The target was peptidyl-tRNA hydrolase from Pseudomonadota: MSHDSMTPAGTATARRIIVVYRADLPMMTRAKGEVQFGHAVAGLLHQTDAALFAAYMADGQPKISMEVGSLNDLLRIQAKAFRRGVTAFLVEDAAHTVFDQPTITCIGLGPMTKTDGNSITRGAKMRS

The starting design was an 84-residue minibinder: MKIDNLKIILIADKEDEKNVEFVGLLQDENGNVIEKFVVKISKKKAKNEKILKKITIKKARKLLKKHPDAKDAKIKVDIYWLDD

This is the structural model for those sequences.
Amino acid sequence: MSHDSMTPAGTATARRIIVVYRADLPMMTRAKGEVQFGHAVAGLLHQTDAALFAAYMADGQPKISMEVGSLNDLLRIQAKAFRRGVTAFLVEDAAHTVFDQPTITCIGLGPMTKTDGNSITRGAKMRS
Amino acid sequence: MKIDNLKIILIADKEDEKNVEFVGLLQDENGNVIEKFVVKISKKKAKNEKILKKITIKKARKLLKKHPDAKDAKIKVDIYWLDD
Repeated sequence: MSHDSMTPAGTATARRIIVVYRADLPMMTRAKGEVQFGHAVAGLLHQTDAALFAAYMADGQPKISMEVGSLNDLLRIQAKAFRRGVTAFLVEDAAHTVFDQPTITCIGLGPMTKTDGNSITRGAKMRS
Repeated sequence: MKIDNLKIILIADKEDEKNVEFVGLLQDENGNVIEKFVVKISKKKAKNEKILKKITIKKARKLLKKHPDAKDAKIKVDIYWLDD
């Protein structure tokens, strides 16, 4: 069950960002995850054209957090985003922080329609 | 700004009996995607990693003509077979 509140004016056309994490990274603290989310959003919006950016902001900047079990699952999501023409940004955390080597931690997707989001993230689960 | 290092993430996301397609993402050191492309190749050729990387880099170099700040960048290719 989705926890987001739906309004008639925004649900069919509201563009959302989805950030999908790897659930298989035991050193990913809550605080580190928050920073990774920020990297994903910044990377996506840097690549977003002005018209789509303005629409996303007008929609209230909807954001969803999800997870998958492996790097390969993240990369399947990357490929699906590519095929649907949806902007994606793979976040790689540098080796000098929490991880011993450069580590892909999450992927940012969108801004995109609900239909594209559902298709691209099929199989991922909501993060608690 | 001059770009010295680029990475290609190459993802095998489609295949049939004879061919495989790779999604290619050419990225700078900050993860920004500079170019996107597809490599369609026979499965036989794709199993030769040297051939796959050579074709991929050649395609990337053609696209880099649009990016004079990256023309001399070194390119690393990471290949992902998504078959589990």

The site centered on a helical stretch of the target, where Leu75, Ala79 and Phe82 offered nonpolar surface among Asn72, Arg76, Gln78 and Arg83. Target strand residues Phe89, Leu90 and Glu92 extended it. All structures and binding outcomes here were computational predictions, not measurements.

## Design 1

Binder Asp13 to Tyr and Glu21 to Lys removed two salt-bridge partners of target Arg83, while Lys36 to Leu replaced a contact with target Phe82. Next to the starting design, this variant was predicted to bind far worse. It had no reliable pose, possibly because the arginine had lost both acids.

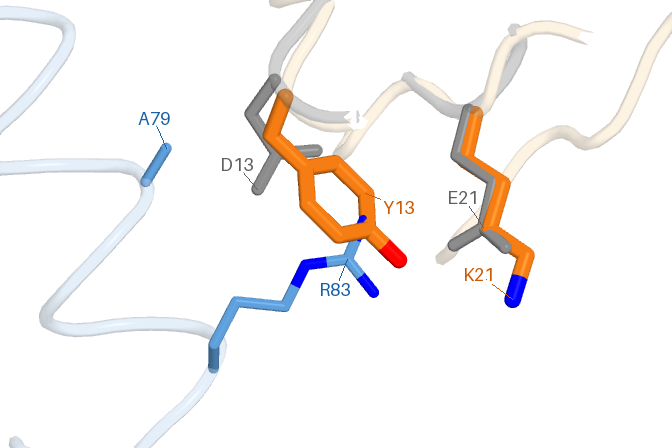
Asp13 to Tyr and Glu21 to Lys, overlaid on the earlier pose, with old side chains gray, new ones orange and target Ala79 and Arg83 blue. These views use one predicted model apiece and draw its polar contacts as dashes; only those that persist from model to model count as bonds in the text.

## Design 2

Binder Glu21 to Asp shortened a partner of target Arg83, while Val23 to Leu and Val38 to Ile enlarged two strand residues touching target Phe82. Introducing these changes gave much tighter predicted binding, and all three were carried forward.

Binder Leu23 reached target Ala79 as well as Phe82, which Ile38 still touched, suggesting a better-filled nonpolar patch. Binder Asp21 had no lasting contact and Asp13 left target Ala79, but the binder's tail engaged: Asp83 made a backbone hydrogen bond with target Asn72, and Asp84 a salt bridge with target Arg76. No single change could be credited.

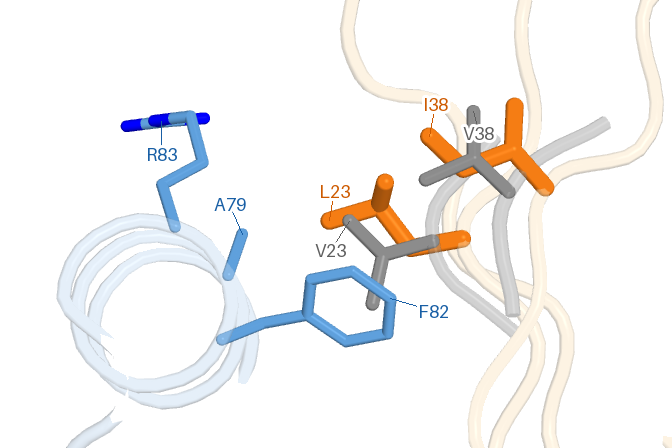
Val23 to Leu and Val38 to Ile, with target Ala79, Phe82 and Arg83.

## Design 3

Binder Asp13 to Asn and Asp84 to Glu altered partners of target Arg83 and Arg76, respectively, and Ile38 to Phe enlarged a contact with target Phe82. Predicted affinity fell far below the best design so far. No dependable pose emerged; lost charge or aromatic crowding could have contributed.

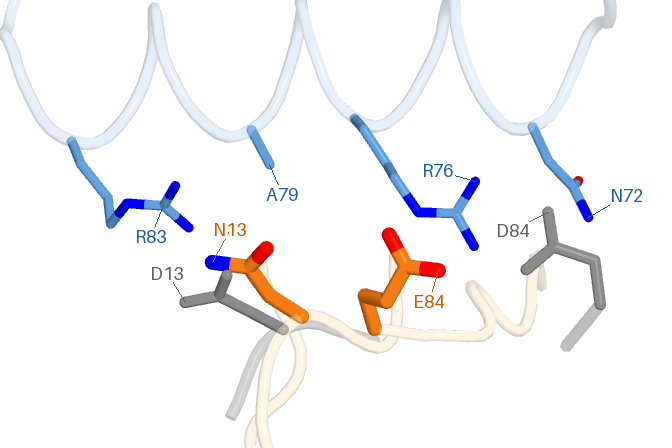
Asp84 to Glu and Asp13 to Asn, overlaid on the earlier pose, with target Arg76 and Arg83.

## Design 4

Binder Val33, whose backbone hydrogen-bonded with target Gln47, became Gln, alongside Ser42 to Asp and Lys71 to Glu, both outside the interface. In the calculations, these changes appeared to compromise binding. The hydrogen bond survived, and binder Lys14 approached the like-charged target Arg83, a possible penalty.

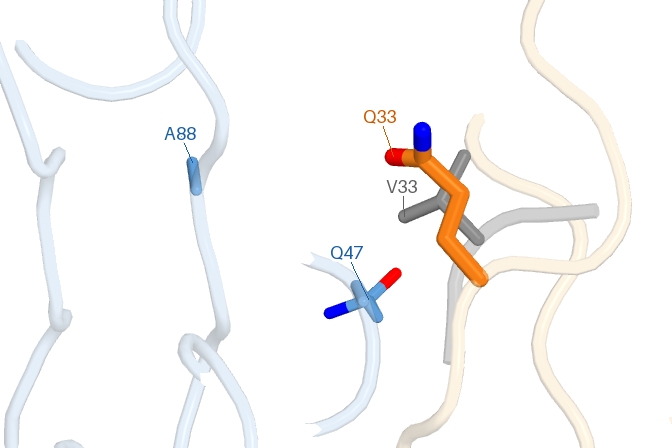
Val33 to Gln, with target Gln47 and Ala88.

## Design 5

Binder Asn32 to Ser and Val33 to Leu altered the loop beside target Gln47, and Lys36 to Val changed a contact with target Phe82. In this binder, they sharply reduced predicted binding. The pose changed, with Leu33 against target Gln78 and Phe82, and Val36 against target Ala79 and Phe82. The added nonpolar surface may have favored a poorer arrangement.

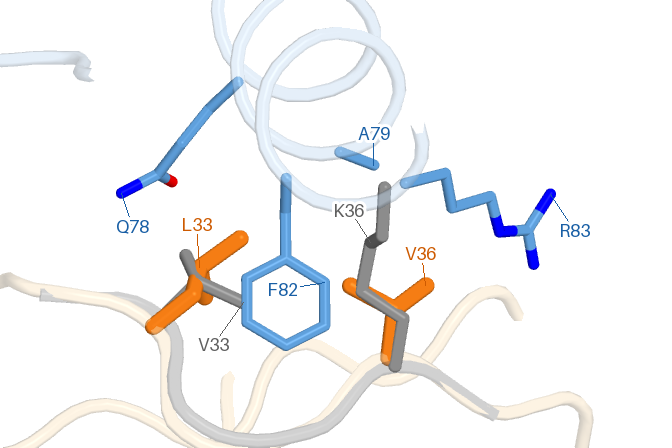
Val33 to Leu and Lys36 to Val, with target Gln78, Ala79 and Phe82 and the old binder overlaid on the new pose.

## Design 6

Binder Leu23 to Ile, Leu25 to Ile and Lys36 to Arg changed three residues touching target Phe82. Next to the best design so far, the variant was predicted to bind worse. Ile25 kept target Gln78 but lost Phe82, and binder Lys14 neared target Arg83. Side-chain shape may therefore have mattered alongside hydrophobicity.

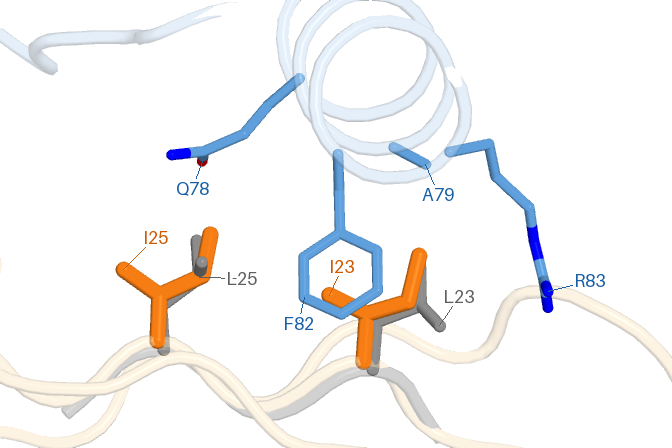
Leu23 to Ile and Leu25 to Ile, with target Gln78, Ala79 and Phe82.

## Design 7

Binder Ile11 to Lys and Leu82 to Lys replaced two residues resting on target Leu75, while Gln27 to Leu changed one grazing target Leu90. Introducing them gave much looser predicted binding. The pose was unresolved, plausibly because burying lysines against nonpolar surface is costly.

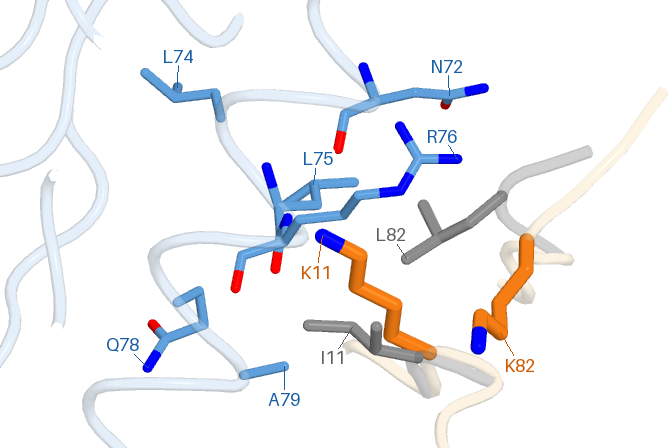
Leu82 to Lys and Ile11 to Lys, overlaid on the earlier pose, with target Leu75, Arg76 and Gln78.

## Design 8

Binder Asp13 to Glu lengthened a partner of target Arg83. Leu25 to Asn replaced a contact with target Gln78 and Phe82, and Leu82 to Ala trimmed one with target Asn72, Leu75 and Arg76. Computed affinity was severely compromised. No reliable pose remained, perhaps reflecting the loss of two packing leucines.

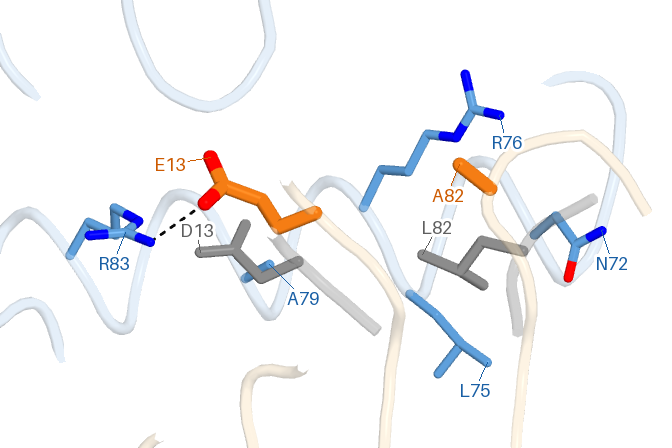
Leu82 to Ala and Asp13 to Glu, with target Leu75, Arg76 and Arg83.

## Design 9

Binder Gly31 to Val changed a loop residue grazing target Phe89, while Leu82 to Glu and Asp84 to Trp replaced two partners of target Arg76. In the calculations, binding appeared greatly weakened. The binder could not be placed confidently, possibly because its tail lost both a nonpolar anchor and a salt bridge.

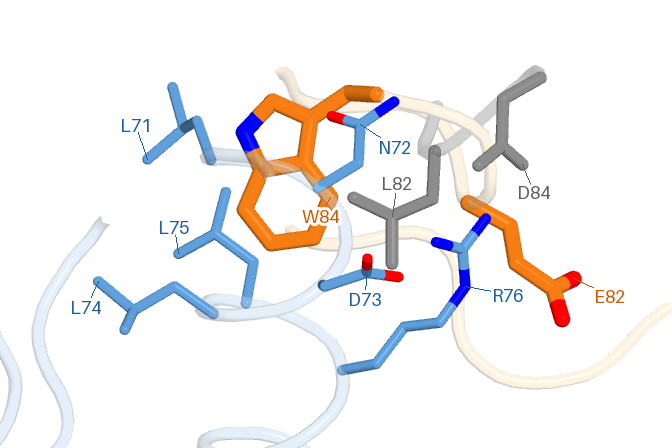
Leu82 to Glu and Asp84 to Trp, overlaid on the earlier pose, with target Asn72, Leu75 and Arg76.

## Design 10

Binder Gln27, which brushed target Leu90, became Arg, alongside Lys14 to Pro and Ile34 to Leu at positions without lasting contacts. In this binder, the changes boosted predicted binding, and they were carried forward.

Arg27 hydrogen-bonded to the backbone of target Leu90 and formed a salt bridge with target Glu92, while binder Asp21 paired with target Arg83. Arginine's reach and charge probably suited this strand, although Pro14 and Leu34, still outside the interface, may have helped indirectly.

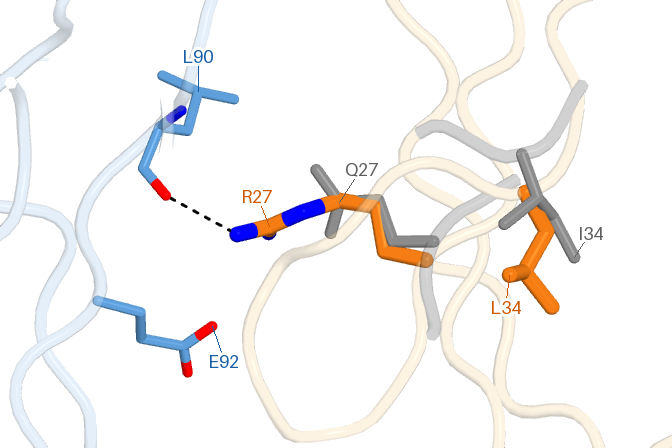
Gln27 to Arg and Ile34 to Leu, with target Leu90 and Glu92.

## Design 11

Binder Ile11 to His changed a contact with target Leu75 and Gln78, Asn30 to Ser a faint one with target Phe89, and Asp84 to Thr a partner of target Arg76. Next to the best design so far, the variant was expected to bind far worse. His11 added contact with target Ala79 and a hydrogen bond to target Gln78, but Thr84 lost the salt bridge, which may have outweighed them.

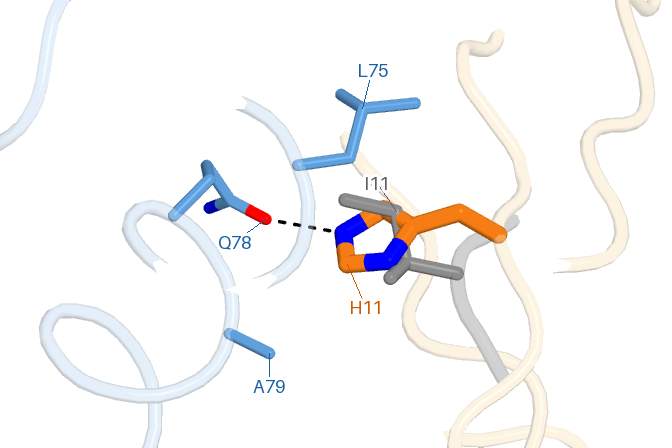
Ile11 to His, with target Leu75, Gln78 and Ala79.

## Design 12

Binder Ile11, against target Leu75 and Gln78, became Tyr. Glu15 to Asp and Asn32 to Val changed residues skimming target Arg83 and His46, respectively. Introducing these gave much looser modelled binding. Tyr11 contacted the same residues as histidine had, and Val32 lay against target His46 and Gln47. These added contacts did not explain the decline.

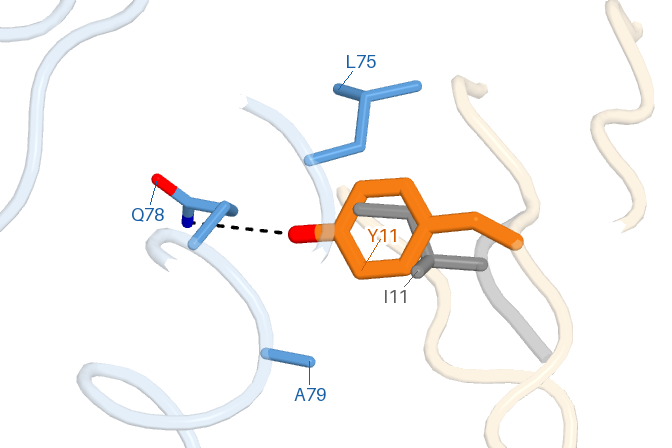
Ile11 to Tyr, with target Leu75, Gln78 and Ala79.

## Design 13

Binder Gly24 to Glu changed a strand residue grazing target Phe82, while Gly31 to Tyr and Asn32 to Ala altered the loop near target Phe89. Predicted affinity dropped steeply. Tyr31 met Phe89 and hydrogen-bonded to the backbone of target Glu92, but the pose shifted. Binder Leu82 lost its contact with target Asn72 and its hydrogen bond with target Arg76, a likely cost.

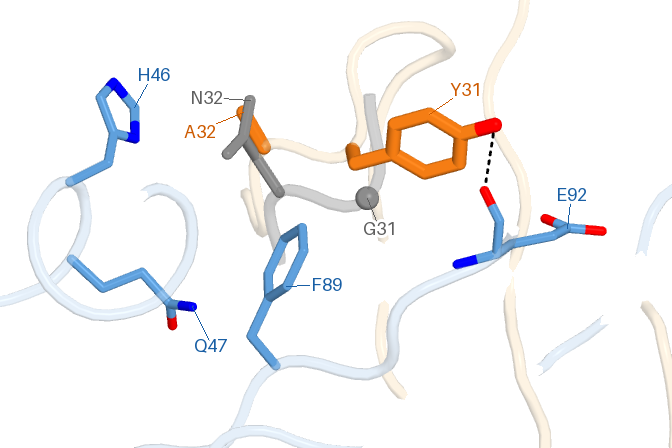
Gly31 to Tyr and Asn32 to Ala, with target His46, Phe89 and Glu92.

## Design 14

Binder Asp21 to Glu lengthened a partner of target Arg83, Val33 to Gln changed a residue brushing target Gln47, and Lys40 to Asp reversed a charge outside the interface. In the calculations, binding appeared badly compromised. Glu21 lost the salt bridge, and binder Leu23 and Leu25 left target Ala79 and Phe82, respectively, suggesting disturbed central packing.

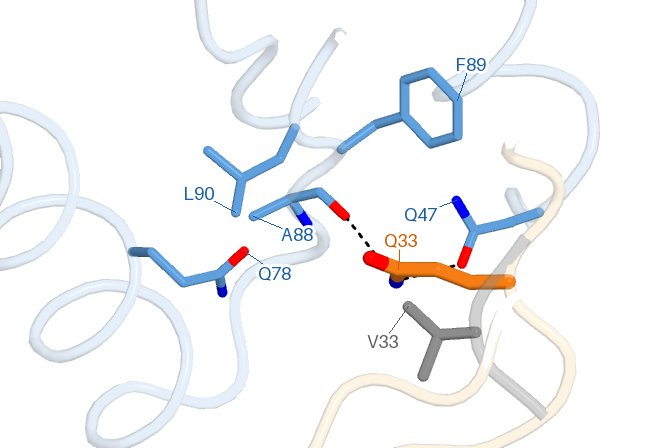
Val33 to Gln, with target Gln47, Gln78, Phe89 and Leu90.

## Design 15

Binder Leu25 to Ile, Arg27 to Asp and Leu82 to Ser changed partners of target Phe82, Glu92 and Leu75, respectively. In this binder, they greatly reduced predicted binding. No trustworthy pose emerged; repulsion from target Glu92 and lost packing were plausible causes.

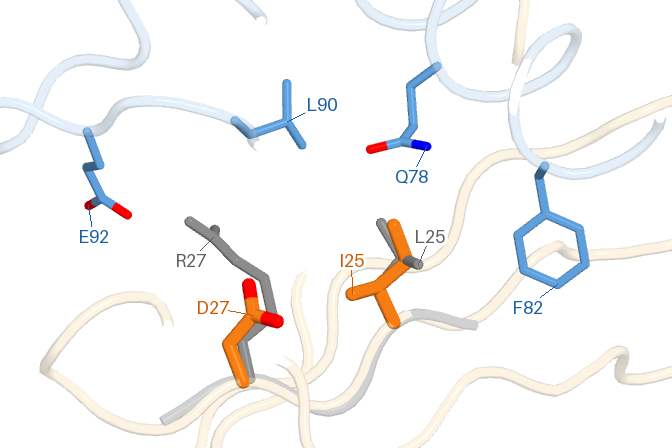
Leu25 to Ile and Arg27 to Asp, overlaid on the earlier pose, with target Phe82, Leu90 and Glu92.

## Design 16

Binder Lys36 to Asn changed a contact with target Phe82, while Leu82 to Gln and Asp84 to Ser replaced partners of target Arg76. Next to the best design so far, the variant was predicted to bind far worse. Asn36 kept its contact, but Gln82 touched only target Arg76, without the hydrogen bond, and Ser84 disengaged, suggesting a loosened tail.

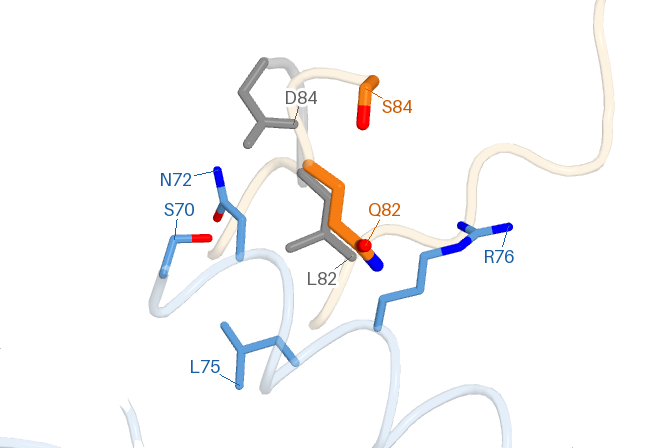
Leu82 to Gln and Asp84 to Ser, with target Asn72, Leu75 and Arg76.

## What the predictions favored

Design 10 was best overall, with far stronger predicted binding than the start: MKIDNLKIILIADPEDEKNVDFLGLLRDENGNVLEKFIVKISKKKAKNEKILKKITIKKARKLLKKHPDAKDAKIKVDIYWLDD

It carried Lys14 to Pro, Glu21 to Asp, Val23 to Leu, Gln27 to Arg, Ile34 to Leu and Val38 to Ile.

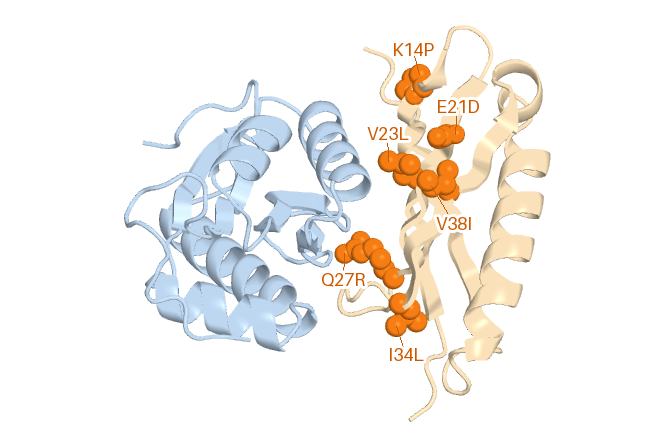
The final complex, with the target pale blue, the binder pale orange and side chains differing from the start as orange spheres.

The predictions favored a largely aliphatic binder face against the target helix: Leu23, Leu25 and Ile38, with Lys36, around target Phe82, and Ile11, Tyr80 and Leu82 on target Leu75. Complementary charges bordered it, with binder Asp13 and Asp21 meeting target Arg83, Asp84 meeting target Arg76, and Lys7 and Arg27 meeting target Glu92.

They disfavored designs with small or polar replacements for binder Leu82, charged or aromatic replacements for Ile11, or substitutions of those three aspartates, even by glutamate. Extra contacts from binder loop residues 31 to 33 brought no net predicted gain. Because changes always came in threes, these individual preferences remained inferences.